Side-chain substitutions in a minibinder against an Erwinia DUF1311 protein

The target was a DUF1311 domain-containing protein from Erwinia, possibly represented here by a single domain. Its site was helical, presenting the hydrophobic Val79 and Leu82 alongside Tyr49, His86 and charged residues such as Lys43, Asp46 and Lys76. The binder was a 69-residue helical minibinder. All structures and binding effects described here were computed rather than measured.

Target sequence: MKKSLAFVLLICQASFAQENCATITNSEQYYNCSYIKKEAATKRLDAVYSKYLTEVTHSYTAHKNIGEDLLAKIKKSQVAWLNYMHATCDIYAFQIDENNQRHTAAINQCVTDMSEKRVTELAEMIANI

Starting binder: MTAEEFIELKREFADAVAELRADGELSDQQYRKLLYGAFATVIAEANESNAFDPRFERLLDRIEELLSQ

Here is the predicted structure of the unmutated complex.
């Protein structure tokens, strides 16, 4: 199972990375490009979230107990946000049959849009440290 | 982000998810979805970085252990 799951993800990711998303001409390309955009937005979110944790740690070196409490709250907030995002994107894709590739593409678009908004939110939180 | 920073970020995330599950704040479905998401992301990063880095393998093993609970 672990090897089979990893193999499937590896194959899909490599195929999607080679798509030309400037010229989408069919539903398979539309789906593949939605996956590529979602992966890119997720990477941006990971980067800003990591920066937030690092900046808090740096800002609280003289008050480590307070910094650790804040880090715990930030981590809890991010998990809650991911749960909220998943639930919201299920609403967004509700009218599309789950077996239709367009359903997954709609999920990917929703994740992309919400993740990019979250990047902005976290960047503002970093600026207010 | 360096591979070390990425691995630490995802390890800390998985630990946070496990803590919230133990505290009763996550359903089984939420727990599994969060951990599968992290697992998939780690695999993608390992393939882009270095397939032979044992730190990625240890992280994947940790997430898989959590999923078996």
């Amino acid at each position: 199972m672990k090897k089979s799951l990893a193999f499937v993800l590896l194959i899909c990711q490599a195929s999607f990375a080679q798509e030309n998303c400037a010229t989408i001409t069919n539903s398979e390309q539309y789906y593949n490009c939605s996956y590529i955009k979602k992966e890119a937005a997720t990477k941006r979110l990971d980067a800003v979230y990591s920066k937030y944790l690092t900046e808090v740690t740096h800002s609280y070196t003289a008050h480590k107990n307070i910094g650790e409490d804040l880090l715990a709250k930030i981590k809890k907030s991010q998990v809650a946000w991911l749960n909220y995002m998943h639930a919201t994107c299920d609403i967004y894709a509700f009218q599309i049959d789950e077996n239709n590739q367009r359903h997954t593409a709609a999920i990917n678009q929703c994740v992309t849009d919400m993740s990019e908004k979250r990047v902005t939110e976290l960047a503002e939180m970093i600026a207010n440290i | 982000m360096t591979a070390e920073e990425f691995i630490e970020l995802k390890r800390e995330f998985a630990d946070a998810v496990a803590e919230l599950r133990a505290d009763g704040e996550l359903s089984d479905q939420q727990y599994r979805k969060l951990l599968y998401g992290a697992f998939a992301t780690v695999i993608a990063e390992a393939n882009e970085s270095n397939a032979f880095d044992p730190r990625f393998e240890r992280l994947l093993d940790r997430i898989e252990e959590l999923l078996s609970q």

Each candidate was made from, and compared with, the running best, initially the starting design. Substituted residues always belong to the binder.

(1) Lysine in place of Asn47 was predicted to be very harmful. The asparagine, in the second helix, had rested against target Leu10, whereas the variant could not be docked reliably. A long, positively charged side chain may have suited that nonpolar neighbour poorly.

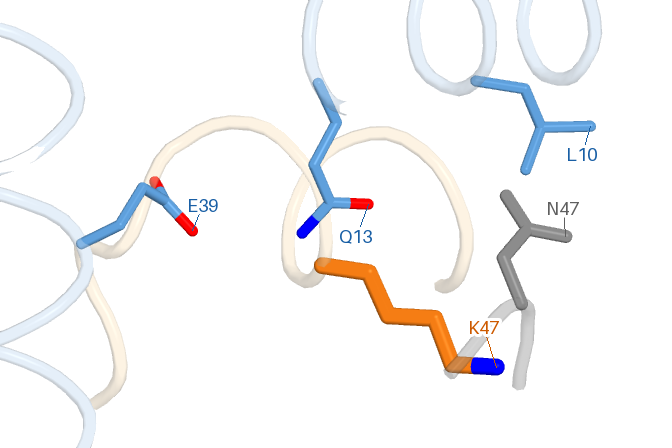
Lysine in place of Asn47, overlaid on the earlier pose near target Leu10, Gln13 and Glu39, with the old side chain gray, the new one orange and target residues blue. The close-ups each come from a single predicted structure, whose polar contacts are dashed; the discussion ignores those that don't recur across predictions.

(2) With asparagine in place of Lys33, computed binding went down sharply. This second-helix lysine had lain against target His86, and the variant's placement was uncertain. Asparagine was perhaps too short to preserve the contact.

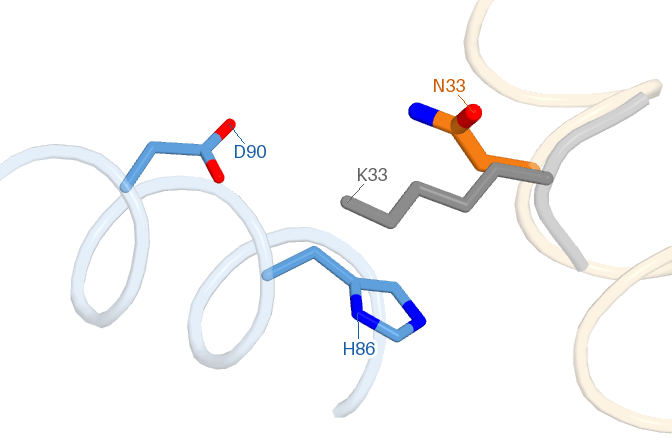
Asparagine in place of Lys33, with target His86 and Asp90.

(3) Arginine in place of Gln30 was far inferior by the score. Glutamine had packed against target Asn83 from the second helix, and no dependable complex emerged without it. The larger, charged arginine may have fitted less well beside that neutral amide.

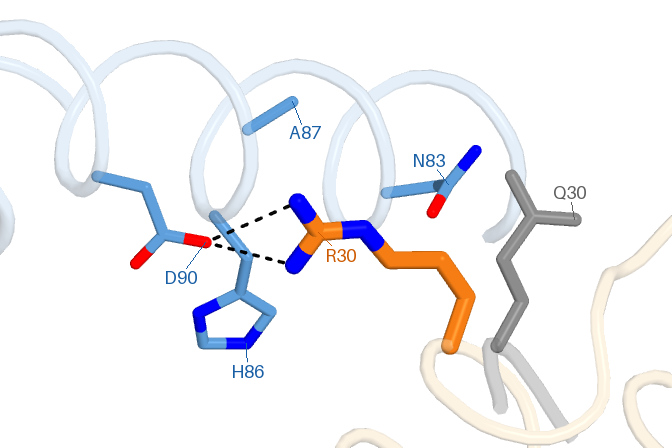
Arginine in place of Gln30, with target Asn83, His86, Ala87 and Asp90.

(4) Leucine in place of Lys10, with phenylalanine in place of Leu34, was predicted to be strongly harmful. Lys10, in the first helix, had formed a salt bridge with target Asp46, while Leu34, in the second, had touched target Leu82. Either lost charge or added bulk could have left the binding mode unresolved.

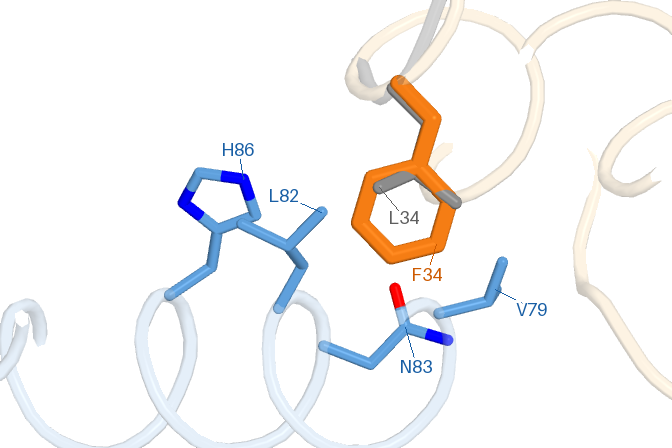
Phenylalanine in place of Leu34, overlaid on the earlier pose near target Val79, Leu82, Asn83 and His86.

(5) Leucine in place of Phe13 was inferior by the score. From the first helix, the ring had spanned target Val79 and Leu82, but leucine reached only Leu82. Hydrophobic character thus seemed insufficient without the size to cover the patch.

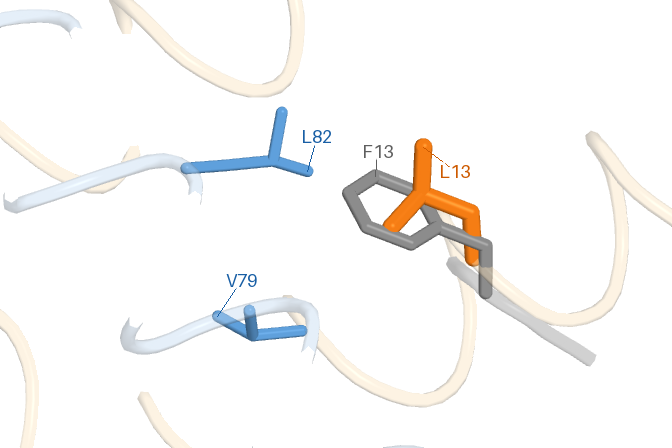
Leucine in place of Phe13, with target Val79 and Leu82.

(6) Phenylalanine in place of Leu9 and tyrosine in place of Ile43 together sent computed binding far down. The first-helix leucine had nestled against target Asp46, Tyr49 and Ser50, and the second-helix isoleucine against the target's Leu9 and Leu10. No trustworthy arrangement was found, possibly because one or both rings crowded these surfaces.

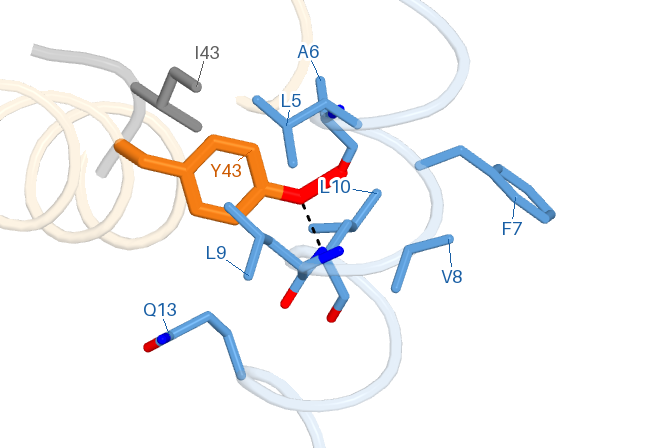
Tyrosine in place of Ile43, with target residues Leu5 to Leu10 and Gln13.

(7) Valine in place of Lys10 was predicted to be highly harmful. Valine could not pair with target Asp46 as lysine had, and the model gave no firm orientation. Losing the salt bridge was a plausible cause, although valine also favors helices less.

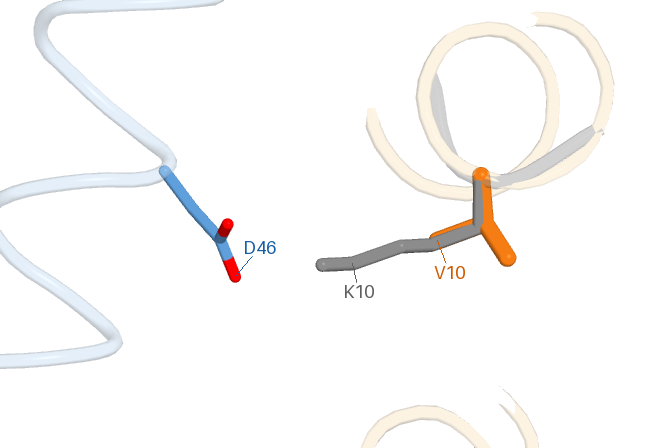
Valine in place of Lys10, overlaid on the earlier pose near target Asp46.

(8) Serine in place of Ala16, with arginine in place of Leu26, was much inferior by the score. Ala16, in the first helix, had only grazed target Lys75 and Val79, and Leu26, in a loop, had brushed target Val79 and Asn83. Such light contacts hardly explained the loss of a defined complex, though both substitutions added polarity near the valine.

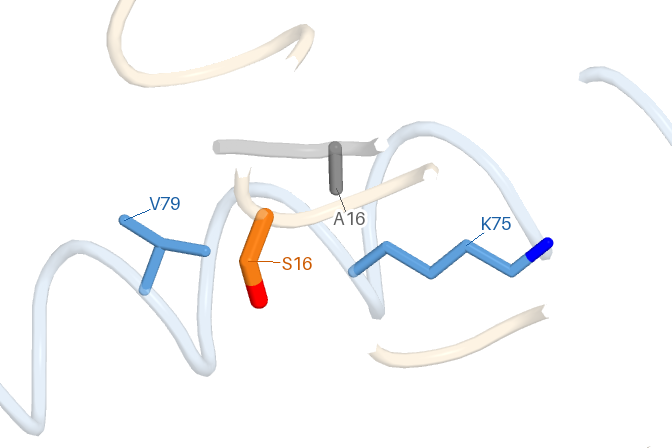
Serine in place of Ala16, overlaid on the earlier pose near target Lys75 and Val79.

(9) With leucine in place of Phe6 and phenylalanine in place of Leu20, computed binding fell steeply. Within the first helix, Phe6 had scarcely met target Asp46, whereas Leu20 had sat against target Lys76 and Val79. The variant's position was doubtful; crowding at the interface or altered packing within the binder could have been responsible.

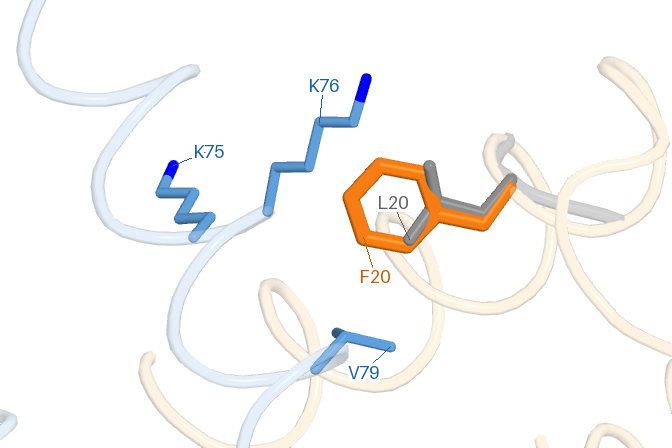
Phenylalanine in place of Leu20, overlaid on the earlier pose near target Lys75, Lys76 and Val79.

(10) Arginine in place of Lys10 was predicted to be severely harmful. It retained the positive charge that had paired with target Asp46, yet gave no reliable docking. Taken with the valine result, this suggested that lysine's shape mattered as well as its charge.

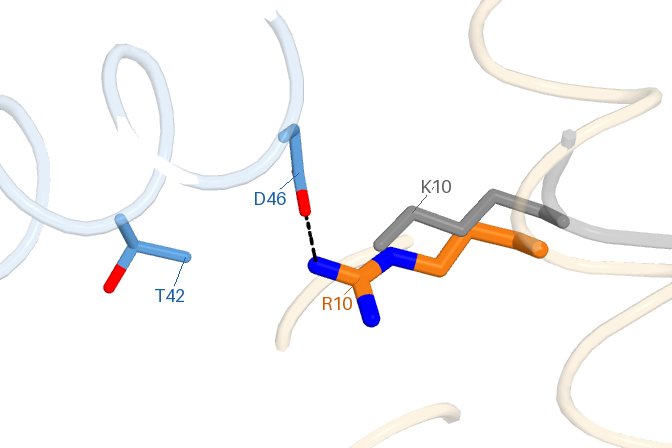
Arginine in place of Lys10, with target Thr42 and Asp46.

(11) With aspartate in place of Glu12, computed binding went up. The first-helix glutamate had only skimmed target Leu53 and Lys75, whereas aspartate packed against Lys75 and formed a salt bridge with it. The shorter side chain apparently positioned the same charge better. This candidate became the running best.

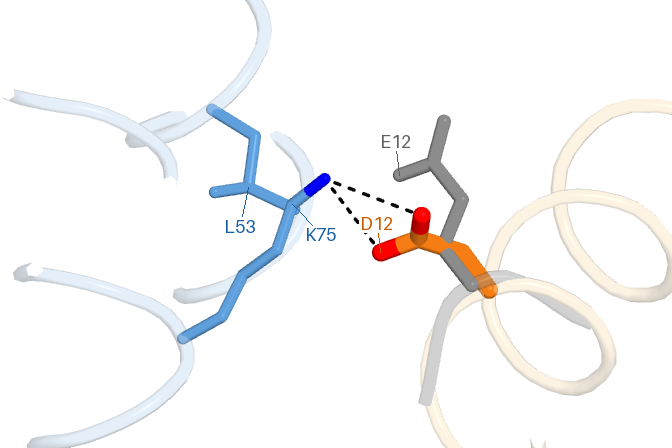
Aspartate in place of Glu12, with target Leu53 and Lys75.

(12) Aspartate in place of Glu25, with phenylalanine in place of Leu34, was far inferior by the score. The loop glutamate had been paired with target Lys76, and Leu34 had adjoined target Leu82; the new contacts could not be established. Shortening the acid may have broken the pair, but the phenylalanine, also present in candidate 4, was equally suspect.

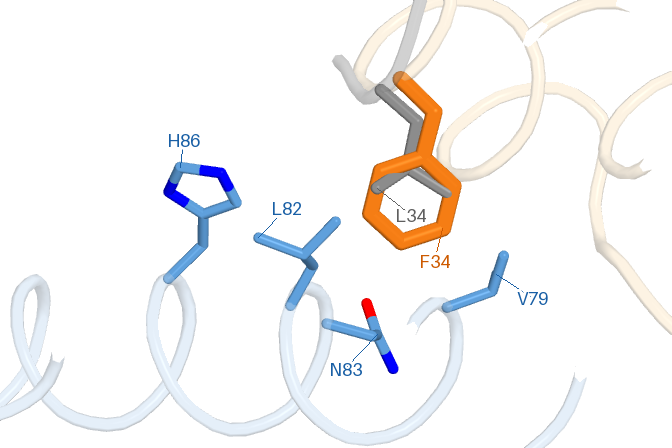
Phenylalanine in place of Leu34, with target Val79, Leu82, Asn83 and His86.

(13) Leucine in place of Lys33 was predicted to be very harmful, and no credible complex replaced the one in which lysine met target His86. Since both a polar and a nonpolar replacement had fared badly, lysine's reach or charge was probably important.

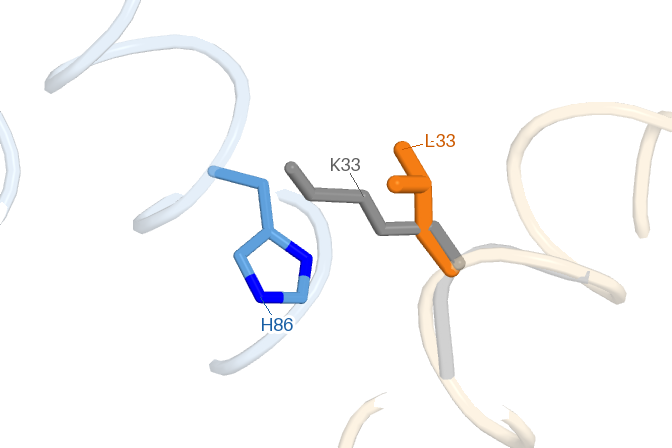
Leucine in place of Lys33, overlaid on the earlier pose near target His86.

(14) Arginine in place of Phe13, with valine in place of Leu60, drove computed binding well down. The variant docked ambiguously, perhaps because a charge had replaced the ring covering target Val79 and Leu82. Leu60, in the third helix, had no persistent target contact, but its replacement could have affected the fold.

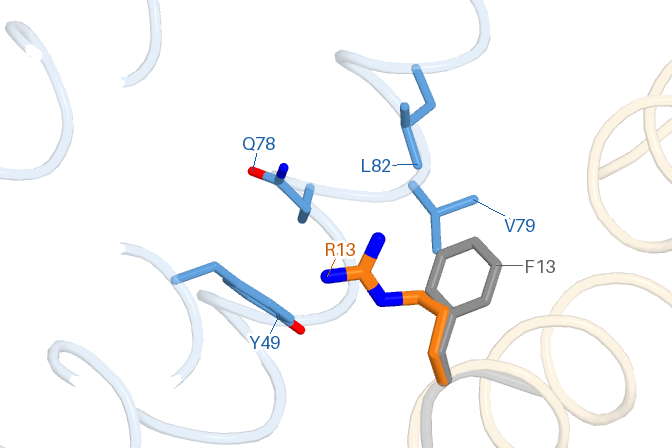
Arginine in place of Phe13, overlaid on the earlier pose near target Tyr49, Gln78, Val79 and Leu82.

(15) Tyrosine in place of Leu9, with glutamine in place of Leu34, was greatly inferior by the score. The former put a bulky ring where leucine had met target Asp46, Tyr49 and Ser50; the latter put a polar amide where leucine had met target Leu82. Either might have accounted for the unsettled placement.

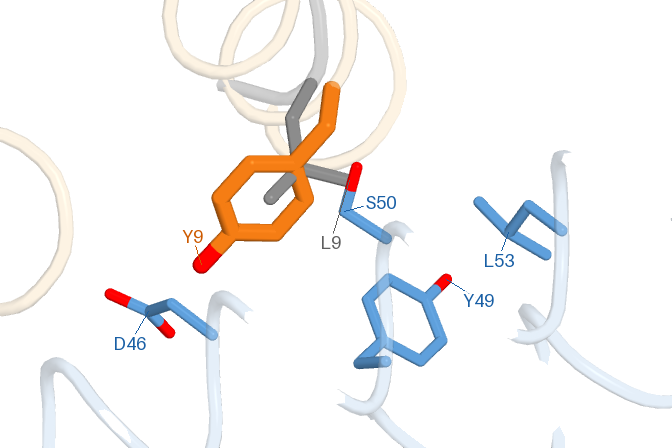
Tyrosine in place of Leu9, with target Asp46, Tyr49, Ser50 and Leu53.

(16) Lysine in place of Phe13, with isoleucine in place of Leu20, was predicted to be strongly harmful. Both original residues had contacted target Val79, and the variant lacked a convincing orientation. A charge facing the hydrophobic patch seemed the likelier problem, although isoleucine's different branching was not tested alone.

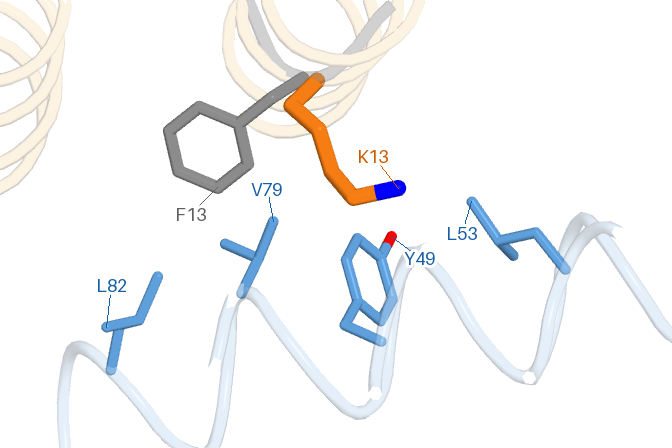
Lysine in place of Phe13, overlaid on the earlier pose near target Tyr49, Leu53, Val79 and Leu82.

(17) With glycine in place of Phe13, computed binding dropped heavily. No side chain remained to cover target Val79 and Leu82, and the complex was poorly determined. Glycine may also have loosened the helix, consistent with a greater penalty than leucine had incurred.

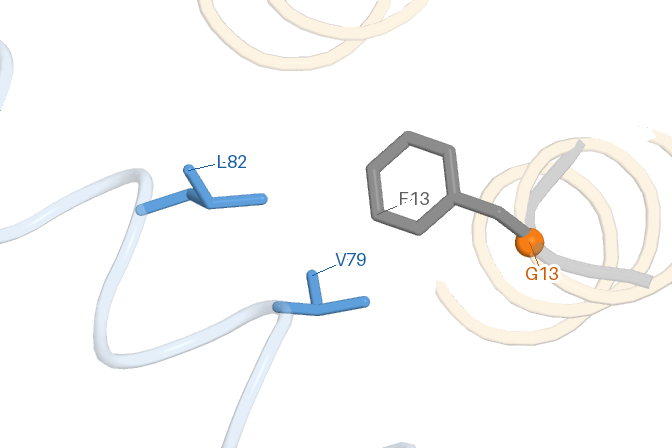
Glycine in place of Phe13, overlaid on the earlier pose near target Val79 and Leu82.

(18) Tyrosine in place of Phe39, with aspartate in place of Asn47, was predicted to be helpful. In the running best, Asn47 had touched target Leu10 and hydrogen-bonded to its backbone. Neither new second-helix residue made a lasting target contact, nor had Phe39, so the contacts did not explain the gain. Both substitutions were retained, and neither could be credited alone.

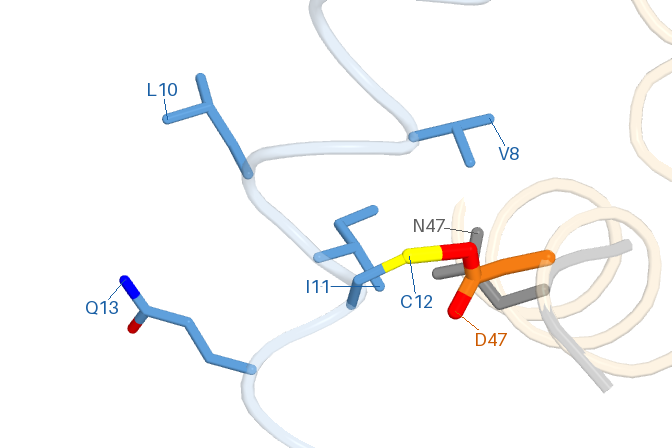
Aspartate in place of Asn47, with target Val8, Leu10, Ile11, Cys12 and Gln13.

The best design overall was candidate 18, carrying Asp12, Tyr39 and Asp47. It was far superior to the start by the score, and its interface was predicted with confidence.

Final binder: MTAEEFIELKRDFADAVAELRADGELSDQQYRKLLYGAYATVIAEADESNAFDPRFERLLDRIEELLSQ

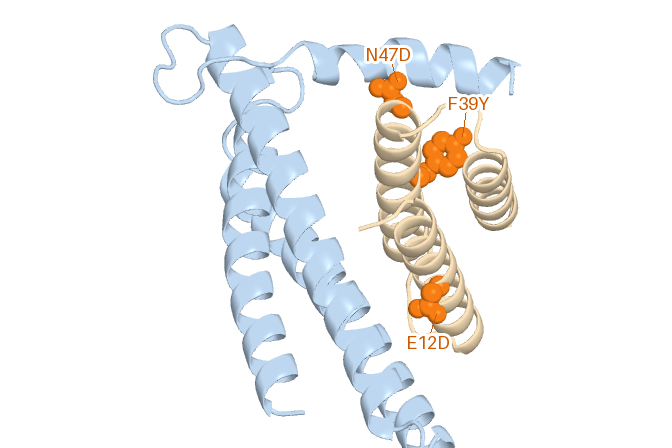
The final complex, with the target pale blue, the binder pale orange and the side chains that differ from the start as orange spheres.

The predictions favored a hydrophobic centre bordered by well-fitted charge pairs. In the final model, binder Phe13 and Leu34 met target Leu82, Leu20 and Leu26 met target Val79, and Leu9 lay against target Asp46, Tyr49 and Ser50. Around them, binder Lys10, Asp12, Glu25 and Glu48 formed salt bridges with target Asp46, Lys75, Lys76 and Lys43, respectively, while Gln30 and Lys33 rested on target Asn83 and His86.

Single substitutions gave the firmest guidance, favoring a large hydrophobic ring at binder position 13, a short acid at 12, lysine at 10 and 33, and glutamine over arginine at 30. They argued against shrinking residue 13, treating arginine as equivalent to Lys10, or placing lysine at 47. Paired substitutions suggested, less securely, keeping leucine at 9, 20, 26 and 34, and avoiding extra bulk or polarity at the hydrophobic contacts.